# Substitutions in a minibinder against a Thauera OmpR/PhoB-type domain

The target was an OmpR/PhoB-type domain-containing protein from Thauera.

Target sequence: MSFHLDLNTSTLSSSDGRNLKLPCEEALLLGQLARAPHTEFSSLALVAIVAPLGEDPELSRMHAHLYRLRQKLVALDRRMVIAPGQRLTYFYAGPAIHVTASCVGT

Starting binder: MSEEERYREMAEFFEERGGGDEELYKEFKEEAERRGLKSLEDAWDLAMEVLRKNGLSPAENFDKVMMLAFKYMVYRRARQ

Predicted complex (target, then binder):
Amino acid sequence: MSFHLDLNTSTLSSSDGRNLKLPCEEALLLGQLARAPHTEFSSLALVAIVAPLGEDPELSRMHAHLYRLRQKLVALDRRMVIAPGQRLTYFYAGPAIHVTASCVGT
Amino acid sequence: MSEEERYREMAEFFEERGGGDEELYKEFKEEAERRGLKSLEDAWDLAMEVLRKNGLSPAENFDKVMMLAFKYMVYRRARQ
């Protein structure tokens, strides 16, 4: 089973033909986590990914996005795990996800 | 938003989603008080330790880790 996240369409797909459209915030979080599996990212680093530029980050909003994302991943494949690490960190500990991001222009 | 408001908001969020476990929280709180834990990071690490002690994987019980740590931070504030 292989998985692909297309950040241009916010779509997570599996080789068995399932597609899951994610909200933009969930796709960005998964993209960051999946590019470096087993790497612990601080909650502040993750908040920065989903916070609009110039707004104060909200820890509760980021955690709500992670909660919803985690539920969707487990429903797709129970091995797709976002796990808590030490000192308020998170990491992706599931099967490899190939992440594609478009580079517009150059 | 104040640090206390953030903790309360998170505790409420996870209580609404069924993250509560009164016996597990009681065990966690007793140990956190015994160690004199004051930071969210320390409470977070202890929450994972308590889950593992009770045969629960933190990875599978993500919402419980969140609930224990944030509920304790709200509790500490109320004691002051």
């Amino acid at each position: 089973m292989s998985f692909h996240l297309d950040l241009n369409t916010s779509t997570l797909s599996s080789s068995d033909g399932r597609n899951l459209k994610l909200p933009c915030e969930e796709a960005l979080l998964l993209g960051q986590l999946a590019r470096a599996p087993h790497t612990e990212f601080s909650s502040l680093a993750l908040v920065a990914i989903v916070a609009p530029l110039g707004e104060d980050p909200e820890l509760s909003r980021m955690h709500a996005h992670l909660y919803r994302l985690r539920q969707k991943l487990v429903a797709l494949d129970r091995r797709m795990v976002i796990a808590p690490g030490q000192r308020l960190t998170y990491f992706y500990a599931g099967p490899a996800i190939h992440v594609t991001a478009s580079c517009v222009g150059t | 938003m104040s640090e206390e408001e953030r903790y309360r908001e998170m505790a409420e969020f996870f209580e609404e989603r069924g993250g509560g476990d009164e016996e597990l929280y009681k065990e966690f709180k007793e140990e956190a008080e015994r160690r004199g834990l004051k930071s969210l990071e320390d409470a977070w690490d202890l929450a994972m330790e308590v889950l593992r002690k009770n045969g629960l994987s933190p990875a599978e019980n993500f919402d419980k880790v969140m609930m224990l740590a944030f509920k304790y931070m709200v509790y500490r504030r109320a004691r002051q």

All structures and binding effects described here, however plausible, were computed rather than measured.

## Trp44→Leu

Trp44→Leu, in the binder's third helix, ranked far worse than the starting design. The tryptophan had packed against the target's Pro84, Arg87, Leu88 and Tyr90 and hydrogen-bonded to the Gly85 backbone. The leucine design had no reliable pose, perhaps because an aliphatic side chain offered neither a flat ring nor a polar group.

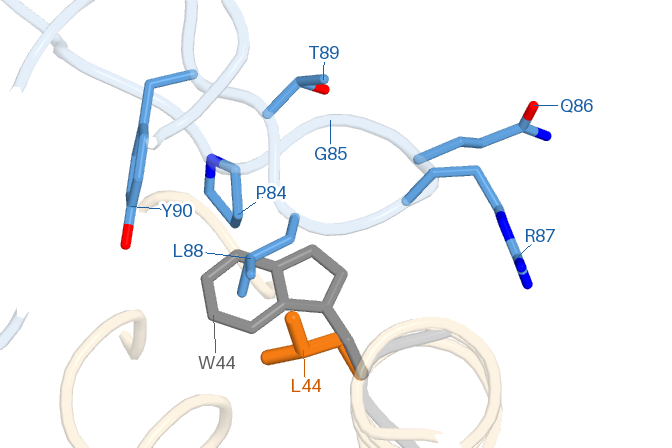
Trp44→Leu overlaid on the earlier pose near target residues Pro84 to Tyr90, with the old side chain gray, the new one orange and the target's residues blue. In every panel, a dashed line is a polar contact in that particular model; the text counts only contacts that most of the models share.

## Met10→Arg

In the first helix, Met10→Arg was predicted to be harmless but no improvement. Methionine had touched the target's Ser60 and His63, whereas arginine kept only Ser60. Elsewhere, the target's Arg70 traded a salt bridge with binder Asp63 for a hydrogen bond to the binder's Ala59 backbone, and binder Phe62 reached target Tyr67. Gains and losses may have cancelled, and the starting design remained the incumbent.

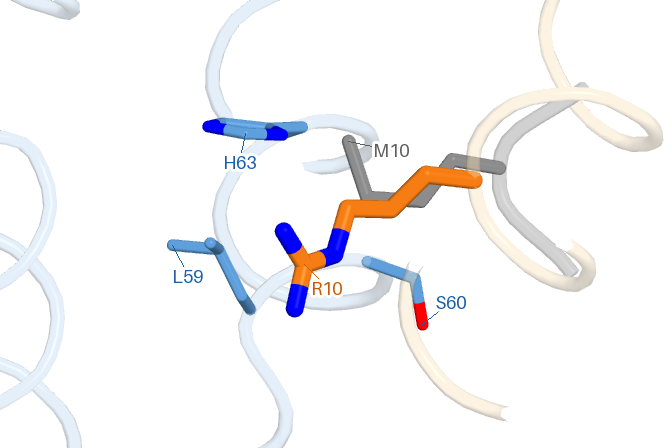
Met10→Arg beside the target's Leu59, Ser60 and His63.

## Asp45→His

Asp45→His was expected to reduce affinity severely. From the third helix, the aspartate had packed against the target's Arg87, formed a salt bridge with it and hydrogen-bonded to its backbone. Histidine yielded no convincing complex, which suggested that this loop arginine needed a negatively charged partner here.

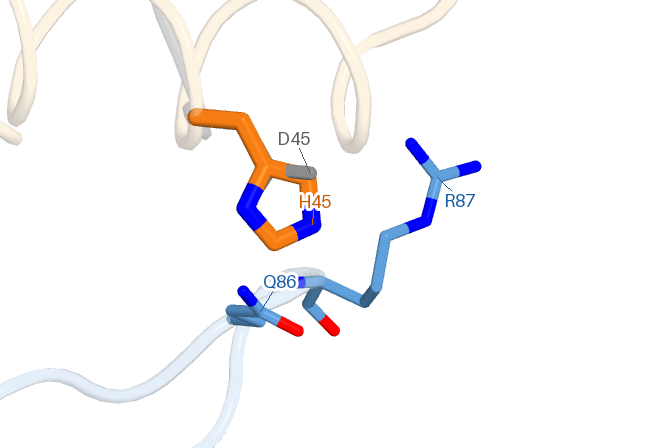
Asp45→His superposed on the earlier pose, with the target's Gln86 and Arg87.

## Trp44→His

Trp44→His was predicted to bind more tightly and became the incumbent. Of the tryptophan's partners on the target, histidine retained only Leu88. Binder Phe62 and Met66, however, gained packing on target Tyr67 and Tyr90, respectively, and target Arg70 again exchanged binder Asp63 for the Ala59 backbone. Since leucine had fared so poorly, shrinking the side chain could not be the whole explanation. A compact polar ring may have suited the site while letting the fourth helix settle.

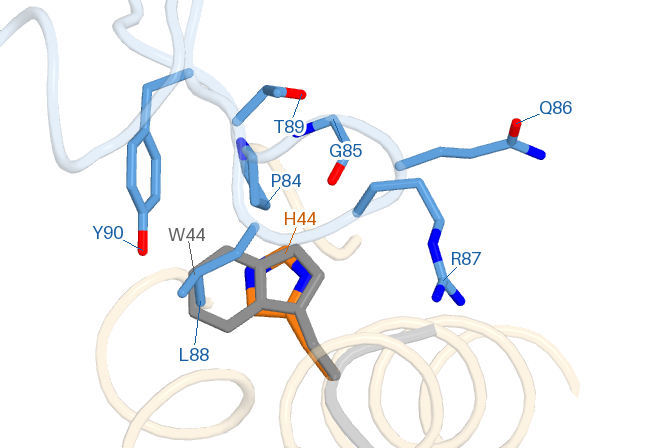
Trp44→His against the target segment from Pro84 to Tyr90.

## Phe62→Tyr

Phe62→Tyr, in the fourth helix, ranked worse than the incumbent. Phenylalanine had lain against the target's Leu66, Tyr67, Arg70 and Tyr90. Tyrosine swapped Leu66 for Pro84, and binder Met66 lost its contact with target Tyr90. The added hydroxyl was probably awkward in this largely hydrophobic site.

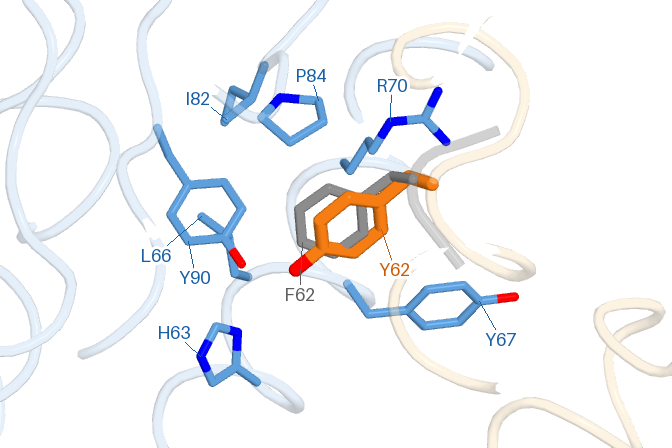
Phe62→Tyr among the target's Leu66, Tyr67, Arg70, Pro84 and Tyr90.

## Phe62→Ala

Phe62→Ala left predicted binding about the same, and the incumbent stayed. Alanine touched only the target's Arg70 and Pro84, and the binder's Ala59 lost its backbone hydrogen bond to Arg70. That so much packing could go without penalty hinted that the phenyl ring had been an imperfect fit.

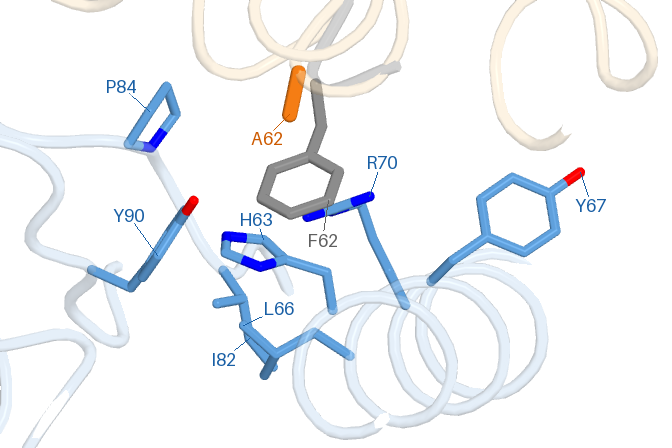
Phe62→Ala with the target's Leu66, Tyr67, Arg70, Pro84 and Tyr90.

## Pro58→Lys

The loop substitution Pro58→Lys was expected to hurt binding. Proline had only grazed the target's Pro84, while lysine packed on it and hydrogen-bonded to its backbone. Binder Arg17 also gained a hydrogen bond, involving backbone, with target Tyr67. These gains did not explain the result, although proline's rigidity may have helped hold the binder's loop in shape.

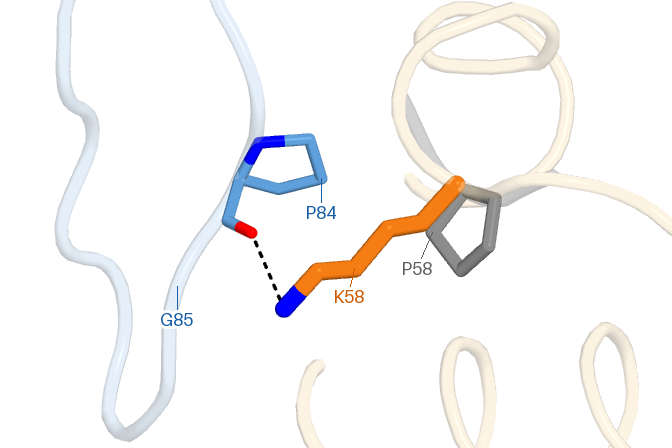
Pro58→Lys next to the target's Pro84 and Gly85.

## Ala59→Asp

Ala59→Asp, in the same loop, was predicted to bind more weakly. Both residues hydrogen-bonded through their backbone to the target's Arg70, so the contacts offered no explanation. The new carboxylate formed no salt bridge despite the nearby arginine.

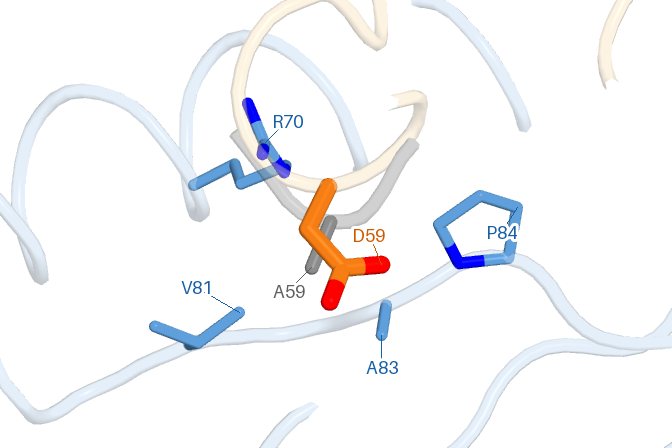
Ala59→Asp near the target's Arg70, Val81, Ala83 and Pro84.

## Met48→Tyr

Met48→Tyr, in the third helix, ranked far below the incumbent. Methionine had rested on the target's Pro84 and Gly85, and with tyrosine the binder could not be placed with confidence. A flexible side chain can lie close along such exposed backbone, where a rigid ring probably lacked room.

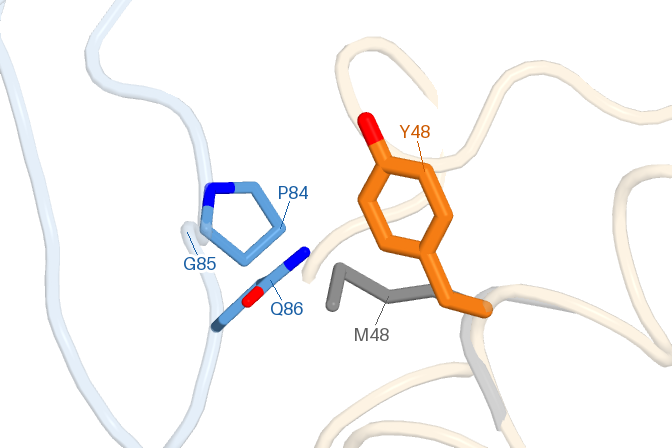
Met48→Tyr by the target's Pro84, Gly85 and Gln86.

## Asp63→Asn

Asp63→Asn, in the fourth helix, was expected to enhance affinity and was carried forward with His44. The aspartate had already lost its salt bridge to the target's Arg70 and simply packed on Tyr67. Asparagine kept that packing, and binder Phe14 gained a contact with target His63. Removing an unpaired charge while preserving shape plausibly lowered the cost of shielding this residue from water.

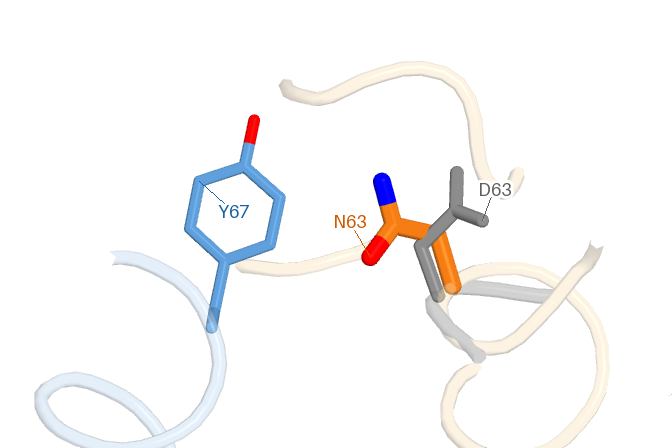
Asp63→Asn against the target's Tyr67.

## Phe62→Tyr with Asn63 in place

On the new incumbent, Phe62→Tyr was predicted to be very harmful. Tyrosine reached the target's Pro84 but gave up Leu66 and Tyr67. The binder also lost the packing of Phe14 on target His63, Asn63 on Tyr67 and Met66 on Tyr90. The hydroxyl again seemed to unsettle its surroundings, this time more widely.

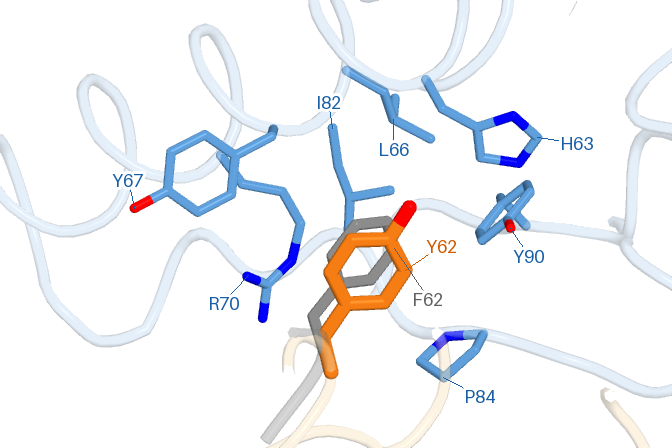
Phe62→Tyr amid the target's His63, Leu66, Tyr67, Arg70, Pro84 and Tyr90.

## Arg17→Leu

Arg17→Leu, in the first helix, ranked much worse. Arginine had packed on the target's Tyr67, and the leucine design gave no dependable pose. Arginine's reach and flat guanidinium group suit contact with an aromatic ring, so hydrophobicity alone was apparently no replacement.

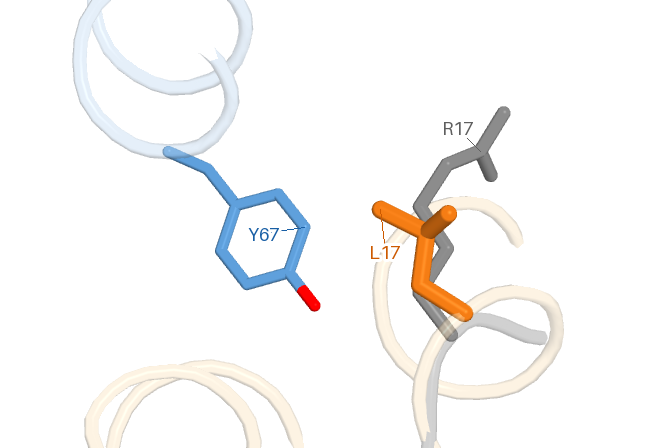
Arg17→Leu laid onto the earlier pose beside the target's Tyr67.

## Phe62→Leu

Phe62→Leu was predicted to help binding and joined His44 and Asn63 in the incumbent. Leucine kept the phenylalanine's contacts with the target's Tyr67, Arg70 and Tyr90 and exchanged Leu66 for Pro84, although binder Phe14 slipped off target His63. It may have fitted more comfortably than either aromatic ring while filling more space than alanine.

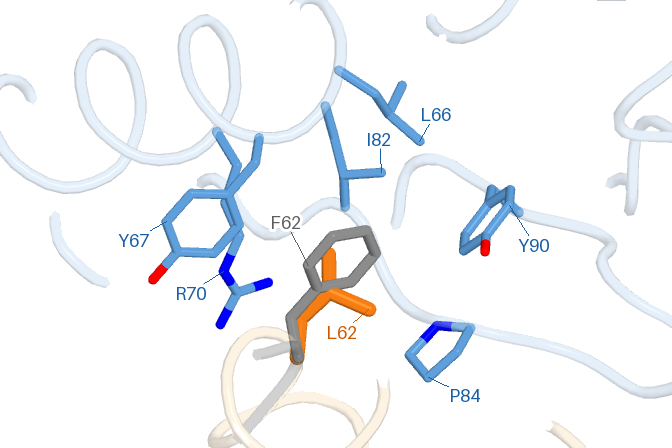
Phe62→Leu surrounded by the target's Leu66, Tyr67, Arg70, Pro84 and Tyr90.

## Leu62→Ile

With Leu62→Ile, affinity was expected to fall sharply. Isoleucine still touched the target's Arg70, Pro84 and Tyr90 but missed Tyr67. Alanine had lost that contact without penalty in an earlier background, so shape was the likelier cause: branching at the β-carbon puts bulk close to the helix backbone.

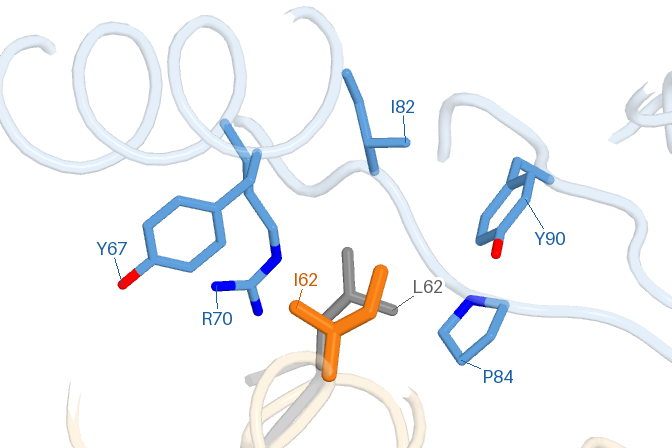
Leu62→Ile with the target's Tyr67, Arg70, Ile82, Pro84 and Tyr90.

## Arg6→Tyr

Arg6→Tyr, early in the first helix, was predicted to bind far more weakly. Arginine had packed against the target's Glu58 and formed a salt bridge with it. Tyrosine lay on the target's Leu59 and Ser60 instead, and this neutral packing apparently could not make up for the lost charge pair.

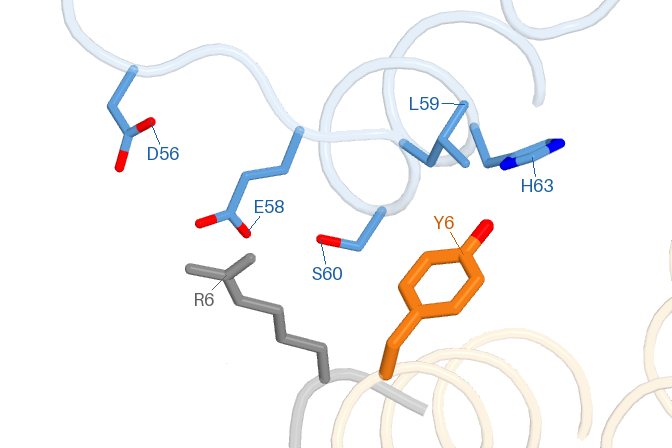
Arg6→Tyr near the target's Glu58, Leu59 and Ser60.

## Phe14→Gln

Phe14→Gln, also in the first helix, ranked worse than the incumbent. Phenylalanine had packed on the target's Tyr67, whereas glutamine made no lasting contact. Binder Leu62 also left Tyr67, and the Ala59 backbone lost its hydrogen bond to target Arg70. The ring therefore seemed to support a cluster of contacts beyond its own.

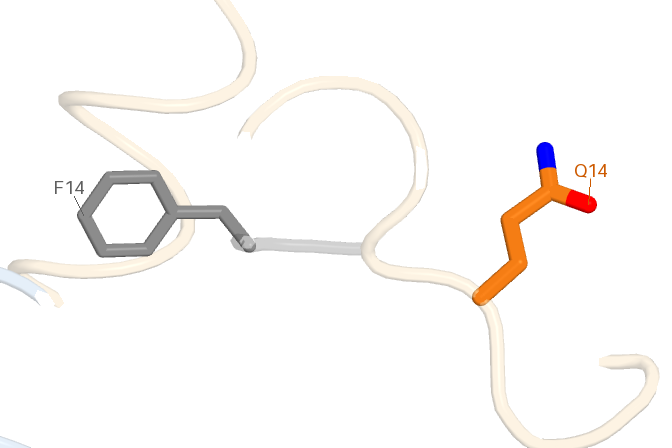
Phe14→Gln, with the old binder laid onto the new pose and no target residue close enough to be drawn.

## Phe13→Leu

The neighboring substitution Phe13→Leu was expected to reduce affinity. Phenylalanine had spanned Ala64, Tyr67 and Arg68 on the target's helix, but leucine reached only Tyr67, which also lost contact with binder Arg17 and Leu62. Binder Arg17 moved away from the like-charged target Arg68, while binder Arg6 came close to target Arg61. A broad ring probably covered this helical face better.

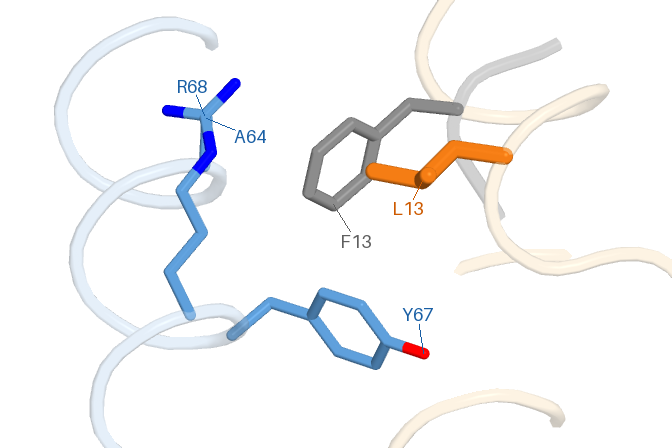
Phe13→Leu facing the target's Ala64, Tyr67 and Arg68.

## Met66→Gln

Met66→Gln, in the fourth helix, was predicted to hurt badly. Methionine had packed against the target's His63 and Tyr90, and no trustworthy complex emerged with glutamine. The side chains are similar in length, so the likely problem was placing a polar amide between these rings.

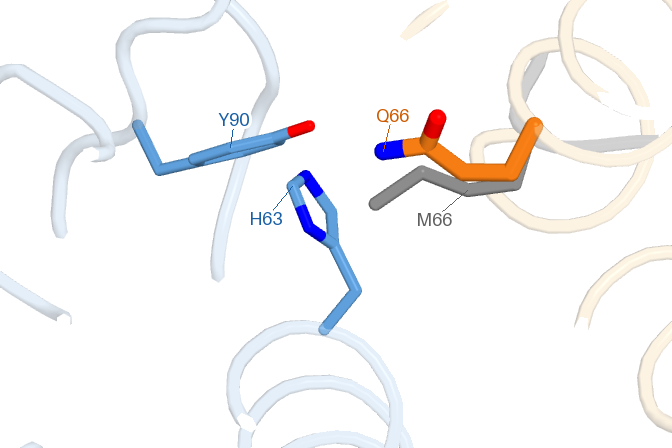
Met66→Gln overlaid on the earlier pose, with the target's His63 and Tyr90.

## Glu41→Lys

Glu41→Lys, in the third helix, ranked far worse and was discarded. Glutamate had packed on the target's Arg87 and Leu88, while lysine left the binder without a well-defined pose. Although the glutamate had made no salt bridge, reversing its charge probably introduced repulsion from Arg87.

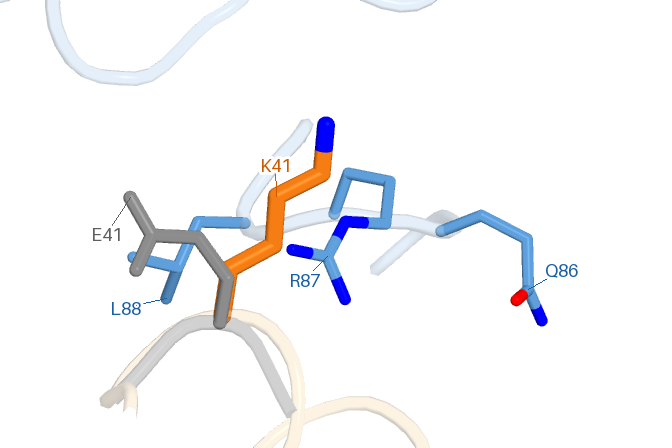
Glu41→Lys superposed on the earlier pose near the target's Gln86, Arg87 and Leu88.

## Trp44→His/Phe62→Leu/Asp63→Asn

The best design overall carried Trp44→His/Phe62→Leu/Asp63→Asn and ranked far better than the start, with a confidently predicted interface. In this complex, binder His44 packed on the target's Pro84 and Leu88 and hydrogen-bonded to Tyr90.

Final binder: MSEEERYREMAEFFEERGGGDEELYKEFKEEAERRGLKSLEDAHDLAMEVLRKNGLSPAENLNKVMMLAFKYMVYRRARQ

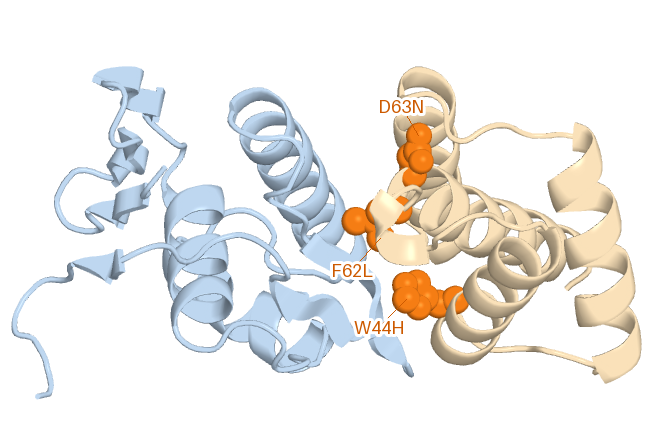
The whole final complex, with the target pale blue, the binder pale orange and the side chains that differ from the start as orange spheres.

## What the predictions favored against this target

Around the target's Arg87, the predictions favored an acidic patch on the binder: Asp45, Glu41 and the untested Asp42. Histidine at 45 and lysine at 41 were strongly disfavored. Along the target's Pro84 to Tyr90 segment, binder position 44 did best with a small polar ring and poorly with leucine, while position 48 preferred flexible methionine to tyrosine.

On the target's helix, Tyr67 was the hub. The predictions favored aromatic rings at binder positions 13 and 14, arginine at 17, and neutral asparagine over an unpaired aspartate at 63. Farther along the interface, the target's Glu58 called for a positive partner at binder position 6, whereas position 10 tolerated either methionine or arginine.

Between the target's helix and Tyr90, the predictions favored nonpolar side chains of the right shape: methionine at binder position 66 and leucine at 62. Glutamine at 66 and tyrosine or isoleucine at 62 were the ones to avoid. The binder's loop did best with Pro58 and Ala59 left alone, even when a substitution added contacts.